Interviewer: The target is a bacterial PilZ domain-containing protein, with this sequence: MENIDRKTIKAEKRKLKRFKTKNLSFALLKSSFYEELGEIVDIGKGGLAFQYLVGEDRIKEPVELDIMLAGNGVHIKKIPCKTISDFEITNEIYFSSLKMRRHSIKFGELDNNQISELDYFIKQHTIGGAQTN

The starting design is a 77-residue helical minibinder: NNLNMDLSEENRLLTFYLIYMVIKKLQKEGKYDFELAREFFDEVYEEAVKAGKSLSPEEREFAFRALMSVVKFAASQ

This is the structural model for those sequences.
């Protein structure tokens, strides 16, 4: 029996692979009605996860986001996305009543400029991402 | 510029907290003003210090520069 199923599964896992960011970076989530800031914790070709603080309401529904690096303004704009998951993290901020949540998203259709900027970001600003195609 | 500040996990969280709180204050003011951002950063940082959390001078400067890059980007939208 061939190993075709294993190769397909391995290739699909590579497409979904995310890498932890090594530089402090942010997602700015935008809609017609709000902007929310999160810290990116991992990112790949198909999506990212970020952590954010909740004082009132958690992030809701599909969003568009921008990606930026702390301190030096590398920006990827208007990334369409859909929520995969959103849940409370049991870790707490000792000096604040705010709760922390983890939000994972899947990217929608990216244009060529967004793809190029994302590839650069993964290669330069993640742990392990320099080995991606 | 140097984007590689070695932050402990705790100091990374504190840095994000400082930036988050200033951005929320600026949003409530209805504009991303650089002078207000600086004033709010000092205010939020002093509150963190009162709660027993602090950054080295180098880490504080990095956090401030990171804040201003966010403010500059948000203001350009």
């Amino acid at each position: 029996m061939e190993n075709i199923d294993r190769k397909t599964i391995k290739a699909e896992k590579r497409k979904l692979k995310r890498f932890k960011t090594k530089n402090l970076s942010f997602a700015l989530l935008k809609s017609s009605f709000y902007e929310e800031l999160g810290e990116i914790v991992d990112i790949g070709k198909g999506g990212l996860a970020f952590q954010y603080l909740v004082g009132e309401d958690r992030i809701k529904e599909p969003v568009e986001l921008d990606i930026m690096l702390a301190g030096n303004g590398v920006h990827i704009k208007k990334i369409p996305c859909k929520t995969i998951s959103d849940f409370e993290i049991t870790n707490e901020i000792y000096f604040s009543s705010l709760k922390m949540r983890r939000h994972s998203i899947k990217f929608g259709e990216l244009d060529n400029n967004q793809i190029s900027e994302l590839d650069y970001f993964i290669k330069q600003h993640t742990i392990g991402g320099a080995q991606t195609n | 510029n140097n984007l590689n500040m070695d932050l402990s996990e705790e100091n990374r969280l504190l840095t994000f907290y400082l930036i988050y709180m200033v951005i929320k204050k600026l949003q409530k003011e209805g504009k991303y003003d650089f002078e207000l951002a600086r004033e709010f950063f000092d205010e939020v940082y002093e509150e963190a210090v009162k709660a027993g959390k602090s950054l080295s001078p180098e880490e504080r400067e990095f956090a401030f520069r990171a804040l201003m890059s966010v403010v500059k980007f948000a203001a350009s939208q």

Where does it sit?

Designer: Across the target's strands, around Phe26, Leu37, Leu53 and Met68, and against neighboring loops, including Ile93 to Ser96. The binder's second and fourth helices make most of the contact. All structures and outcomes here are computed, not measured.

Interviewer: Each trial changes the running best, initially the starting design. Does Ala66 to Gly loosen the binder's hold?

Designer: Yes, the predicted hold is reduced. Ala66, in the fourth helix, rests against target Ala70, which glycine only grazes. Losing the methyl group probably costs both packing and helix stability.

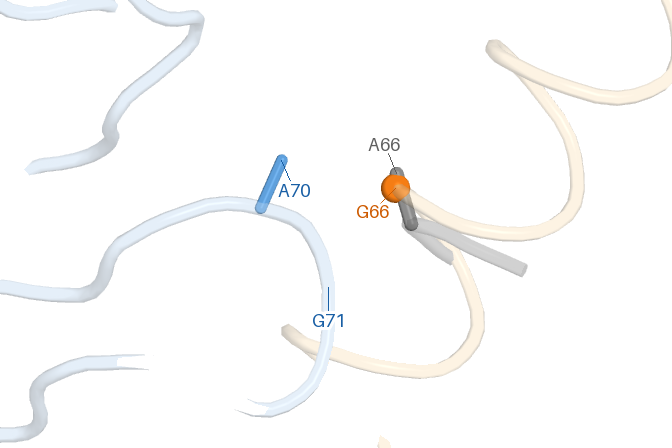
Ala66 to Gly near target Ala70 and Gly71, with the old side chain gray, the new orange and target residues blue. Each close-up shows one of several predicted models, with close polar atoms joined by dashes; the description keeps to bonds found in a majority of the models.

Interviewer: Do Arg12 to Asn, Tyr20 to Gln and Phe73 to Leu together disrupt association?

Designer: Yes, predicted association is badly disrupted, and the binder shifts. In the second helix, position 12 loses its salt bridge to target Glu39, while position 20 moves its hydrogen bond from the backbone of target Leu53 to that of Leu37. In the fourth, leucine keeps target Met68 and His75 but lets go of Leu28, Asp66 and Lys77. The blame can't be apportioned.

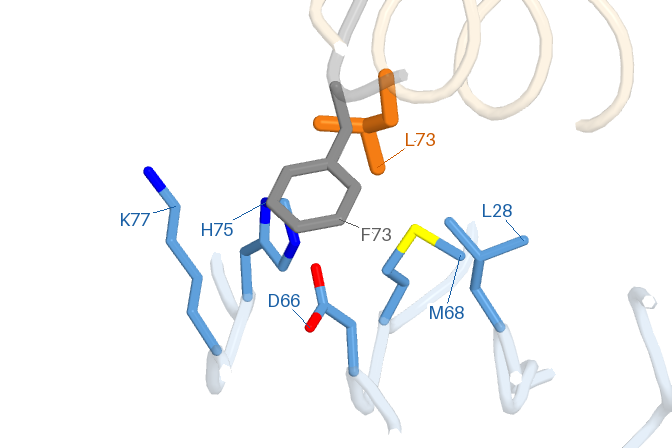
Phe73 to Leu, with target Leu28, Asp66, Met68, His75 and Lys77.

Interviewer: Is the binder improved by Leu14 to Met, Tyr17 to Asn and Phe73 to Leu?

Designer: It appears not; predicted binding worsens greatly. Met14 leaves target Phe95, Asn17 trades target Ser96 for Ile93, and Leu73 again misses target Asp66 and Lys77. Giving up two aromatic rings may matter, but neither change is isolated.

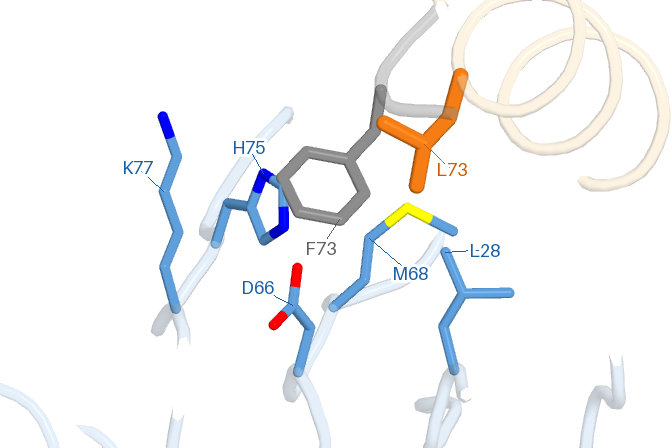
Phe73 to Leu beside target Leu28, Met68 and His75.

Interviewer: Does Thr15 to Phe reduce the hold?

Designer: Yes, the modelled hold weakens. Thr15, in the second helix, lies against target Leu24, whereas phenylalanine finds no stable partner. Binder Arg12 loses Leu24 too, suggesting the ring fits this spot poorly.

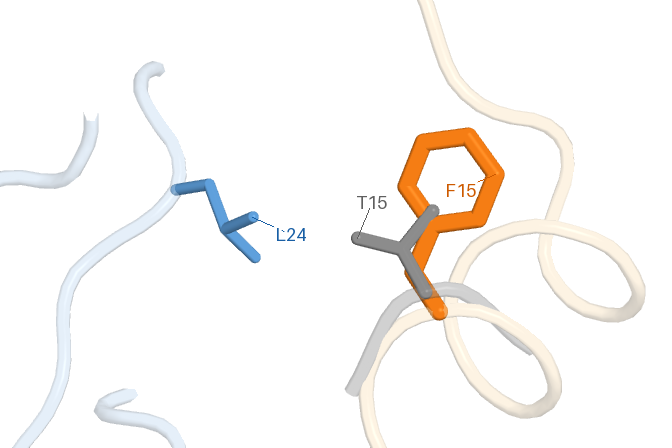
Thr15 to Phe, with target Leu24.

Interviewer: Does Asn11 to Asp disrupt association?

Designer: No, predicted association is essentially unaffected. Neither side chain keeps contact with the target, which probably explains why the charge is tolerated. The substitution isn't kept.

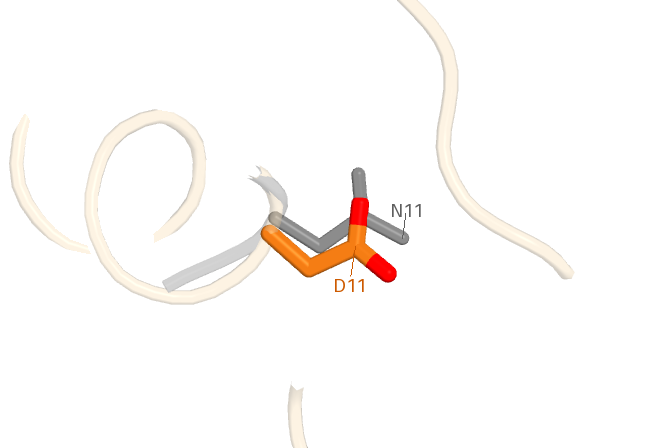
Asn11 to Asp, with no target residue close enough to draw.

Interviewer: Is Arg12 to Leu an improvement?

Designer: It appears not; predicted binding worsens. Arginine lies against target Leu24 and pairs its positive charge with Glu39. Leucine still touches Glu39 but cannot form the salt bridge, and it misses Leu24. Length and charge both seem useful.

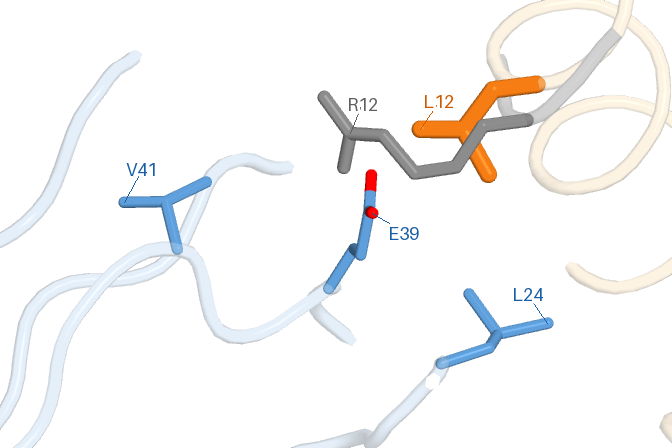
Arg12 to Leu, with target Leu24, Glu39 and Val41.

Interviewer: Do Arg12 to Ser, Tyr20 to Lys and Lys53 to Gln loosen the hold?

Designer: Yes, the predicted hold is reduced. Serine hardly reaches target Glu39. Lys20 keeps its contacts with target Leu53 and forms a salt bridge to Glu36, but binder Lys24 loses its own bridge to that residue, so the pairing merely changes hands. Gln53, in a binder loop, retains target Phe95 but not Tyr94.

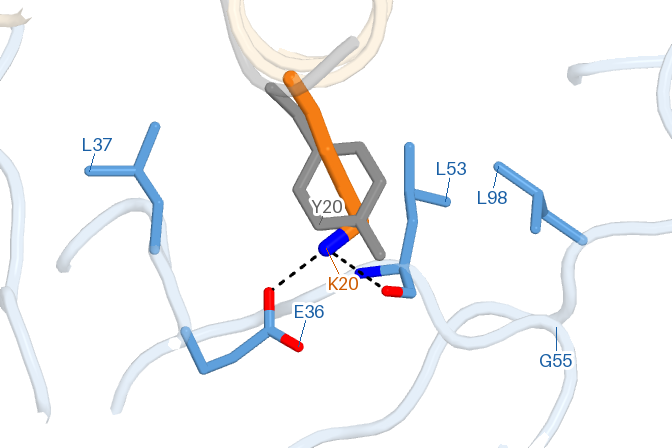
Tyr20 to Lys, with target Glu36, Leu37 and Leu53.

Interviewer: Does Ala66 to Tyr disrupt association?

Designer: Yes, severely, in the prediction. Tyrosine reaches beyond target Ala70 to Leu24, Phe26 and Leu69, and hydrogen-bonds to the Leu24 backbone. Yet binder Phe16 loses target Tyr52, and binder Gln27 loses its bond to the target's Glu35 backbone. I infer that the bulk unsettles the wider fit. The starting design remains the running best.

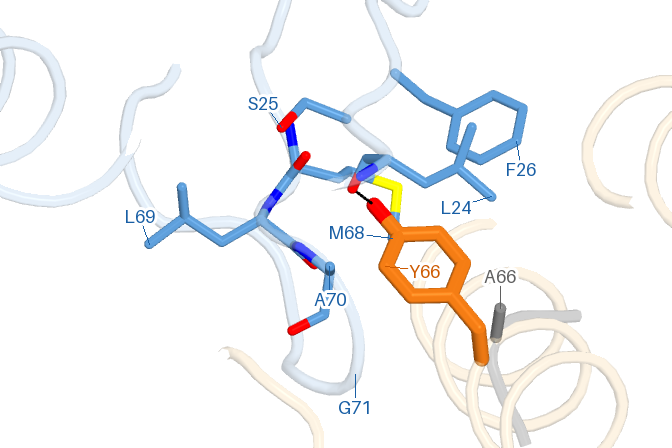
Ala66 to Tyr, with target Leu24, Phe26, Leu69 and Ala70.

Interviewer: Is the binder improved by Asn4 to Arg, Ala66 to Thr and Phe73 to Ser?

Designer: It appears not; computed binding worsens. Arg4, in the first helix, loses the hydrogen bond to target Asn23. Thr66 adds target Phe26 and a bond to the Gly71 backbone. Ser73 bonds to target His75 but abandons Leu28, Asp66 and Lys77. The new polar contacts may not repay what is lost.

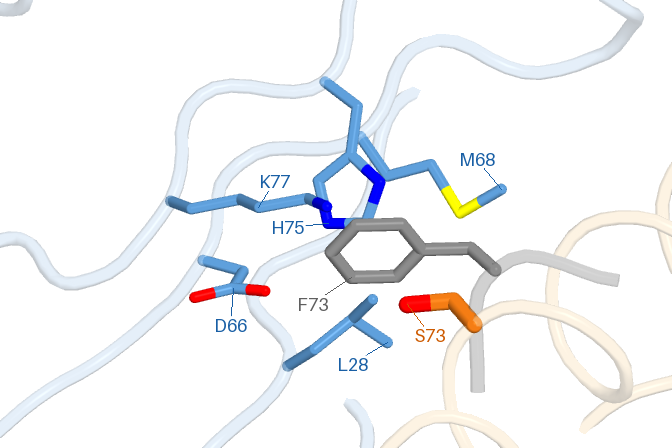
Phe73 to Ser, with target Leu28, Met68 and His75.

Interviewer: Does Phe73 to Tyr reduce the hold?

Designer: No, the predicted hold becomes firmer. The ring stays against target Leu28, Asp66 and Met68, though His75 and Lys77 slip away here, and tyrosine adds a hydrogen bond to Asp66. A ring tipped with a hydroxyl plausibly suits a hydrophobic patch with an acidic rim. This becomes the running best.

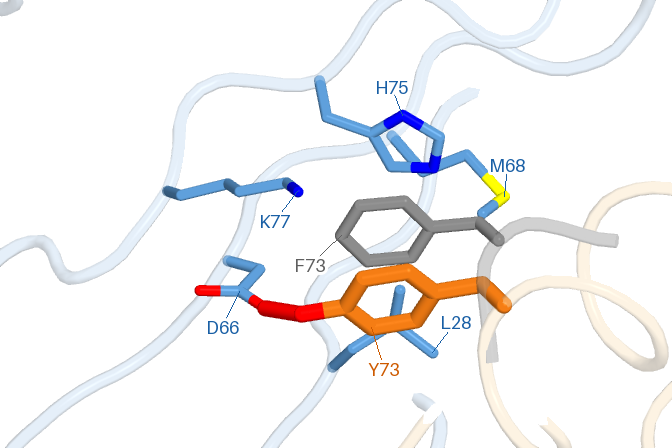
Phe73 to Tyr, with target Leu28, Asp66 and Met68.

Interviewer: Do Ile19 to Phe, Ala51 to Tyr and Phe62 to Val disrupt association?

Designer: Yes, the prediction is far worse and cannot place the binder reliably. Beforehand, Ile19 meets target Phe26, Phe62 meets target Ala70, and Ala51, in the third helix, meets target Phe95 and bonds through its backbone to Tyr94. Crowding or lost packing could be responsible, but there are no trustworthy new contacts to judge by.

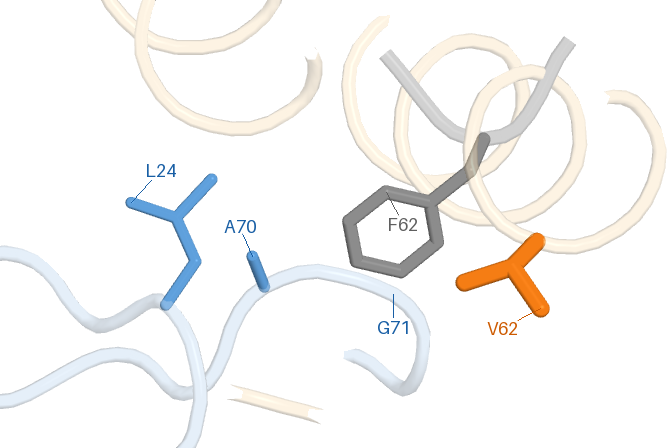
Phe62 to Val, laid onto the earlier design's pose, with target Leu24, Ala70 and Gly71.

Interviewer: Is the binder improved by Leu14 to Ala, Tyr20 to Met and Ala51 to Tyr?

Designer: It appears not; predicted binding worsens sharply. Position 14 has no lasting contact before or after. Met20 touches target Leu37 and Leu53 but lacks the hydroxyl to bond to the Leu53 backbone. Tyr51 keeps target Phe95 and loses the bond to Tyr94. Either lost bond could contribute.

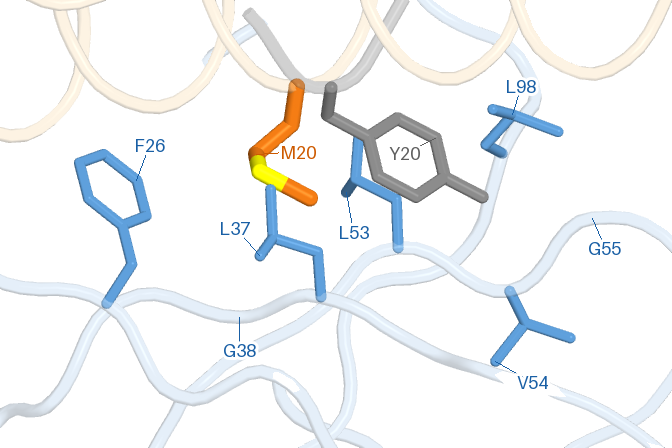
Tyr20 to Met, with target Leu37, Leu53 and Leu98.

Interviewer: Does Tyr17 to Asp loosen the hold?

Designer: Yes, the modelled hold is greatly reduced. Tyrosine lies along target Ile93, Phe95 and Ser96, while aspartate touches Leu53 and Tyr94 instead. A short, charged side chain is probably ill suited to these largely hydrophobic surroundings.

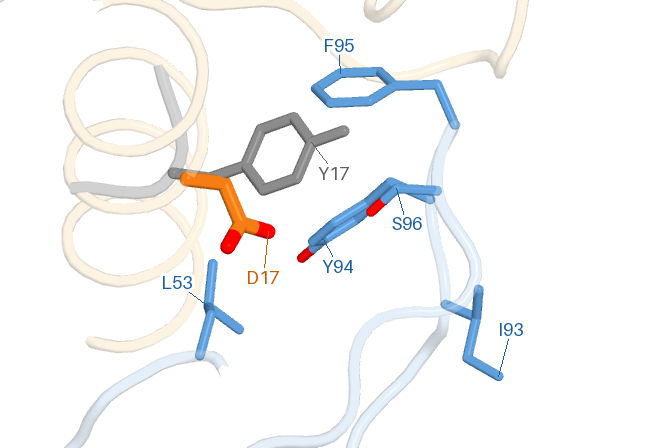
Tyr17 to Asp, with target Leu53 and Ile93 to Ser96.

Interviewer: Do Leu3 to Phe, Asn4 to Ala and Arg12 to Asn disrupt association?

Designer: Yes, predicted association is disrupted. Position 3 loses its packing against target Gly71 and Asn72, and position 4 against Leu69. Asn12 hydrogen-bonds to target Glu39 but gives up the salt bridge and arginine's bonds to Thr21 and the Ile40 backbone. That agrees with the other Arg12 replacements, though the first helix may share the cost.

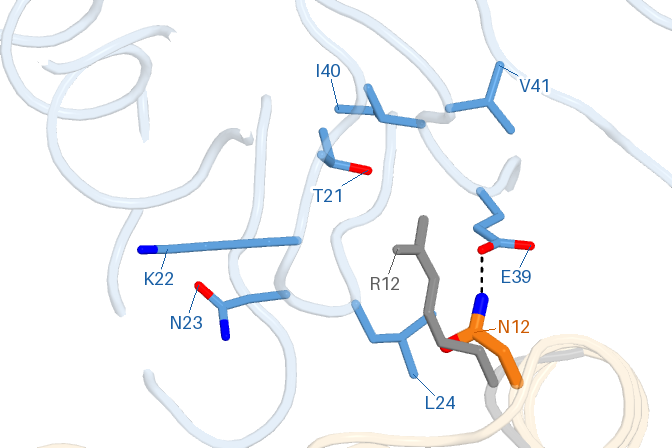
Arg12 to Asn, with target Thr21, Glu39 and Ile40.

Interviewer: Is the binder improved by Met5 to Arg, Lys53 to Gln and Ala74 to Met?

Designer: It appears so; predicted binding strengthens. Met74, in the fourth helix, reaches target Leu28, a hydrophobic contact alanine lacks. Position 5 only brushes the target either way, and Gln53 keeps target Phe95 while releasing Tyr94. Binder Asn4 also gains bonds to the backbones of target Leu24 and Ala70. No single substitution can take the credit, and all three join Tyr73 in the running best.

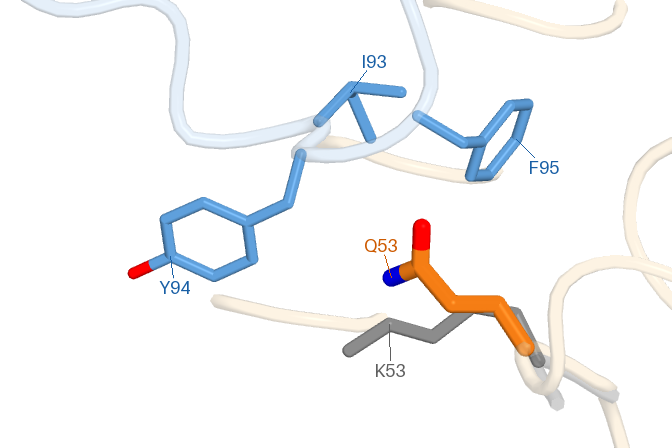
Lys53 to Gln, with target Ile93, Tyr94 and Phe95.

Interviewer: Do Tyr17 to Gln, Ala48 to Ile and Gln53 to Ile reduce the hold?

Designer: No, the predicted hold is about the same. Gln17 keeps target Leu53 and Phe95 and bonds to the backbones of Glu92 and Tyr94, so a ring isn't indispensable in this combination. Position 48 stays on target Phe95, and position 53 moves from there to Tyr94. Binder Arg12 loses its salt bridge, so gains and losses may cancel. None is carried forward.

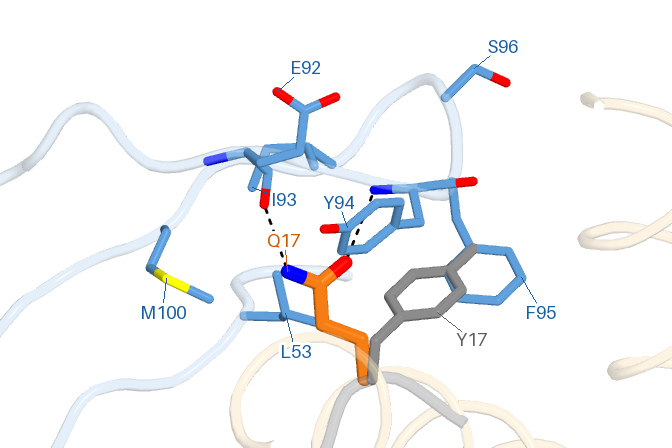
Tyr17 to Gln, with target Leu53, Glu92, Tyr94 and Phe95.

Interviewer: Do Arg5 to Asn, Leu13 to Glu and Gln27 to Asn disrupt association?

Designer: Yes, computed association is disrupted. Asn5 gains a bond to target Asn23. Glu13 bonds to the backbone of target Glu92, but puts a negative charge beside that acid and the hydrophobic Ile93 and Met100. The shorter Asn27 loses the target's Glu35 backbone, and binder Tyr32 loses its bond to Glu35 too. The misplaced charge and the lost bonds are both plausible causes.

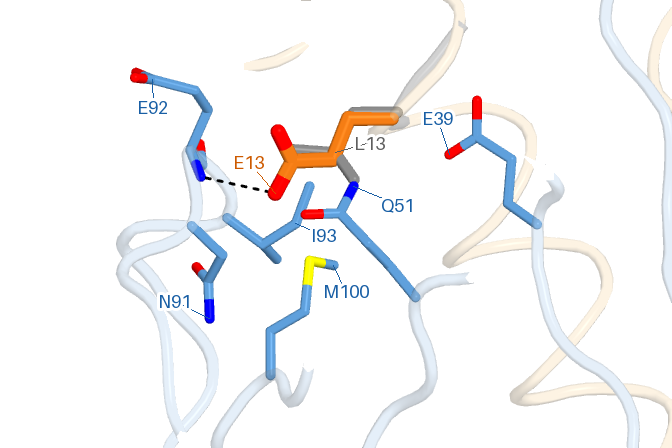
Leu13 to Glu, with target Glu92, Ile93 and Met100.

Interviewer: Which design comes out best overall?

Designer: The one carrying Met5 to Arg, Lys53 to Gln, Phe73 to Tyr and Ala74 to Met. It is predicted to bind far better than the start, with a confidently modelled interface. Its sequence is: NNLNRDLSEENRLLTFYLIYMVIKKLQKEGKYDFELAREFFDEVYEEAVKAGQSLSPEEREFAFRALMSVVKYMASQ

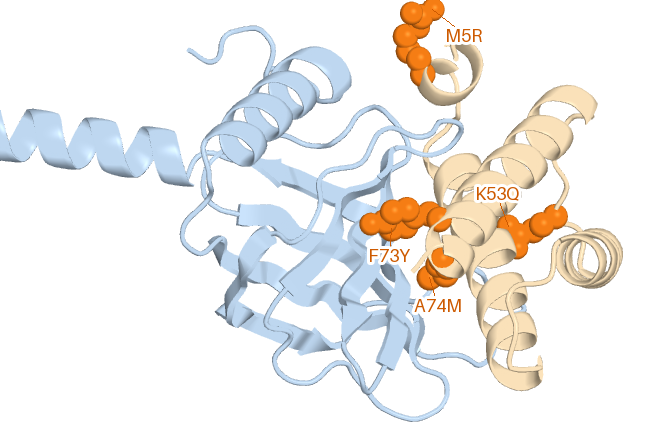
The final complex, with the target pale blue, the binder pale orange and side chains that differ from the start as orange spheres.

Interviewer: What does this target want from a binder?

Designer: The predictions favor hydrophobic cover over its strands, edged with polar contacts. Binder Phe16, Ile19 and Val70 surround target Phe26, though none is varied alone. Position 73 favors tyrosine, covering target Leu28 and Met68 and bonding to Asp66, with binder Met74 alongside. Position 12 favors arginine facing target Glu39. Toward the target's Ile93 and Phe95 loop, the best design uses Leu13 and Tyr17, although glutamine at 17 is tolerated in combination. It also keeps Tyr20 bonded to the backbone of target Leu53, Lys24 paired with target Glu36, and Gln27 and Tyr32 bonded to target Glu35.

The predictions disfavor aspartate at 17, phenylalanine at 15, and glycine or tyrosine at 66, where alanine does best. Combinations that shrink 73 or put tyrosine at 51 also fare poorly. Extra contacts at one position are not enough when the rest of the modelled interface loosens.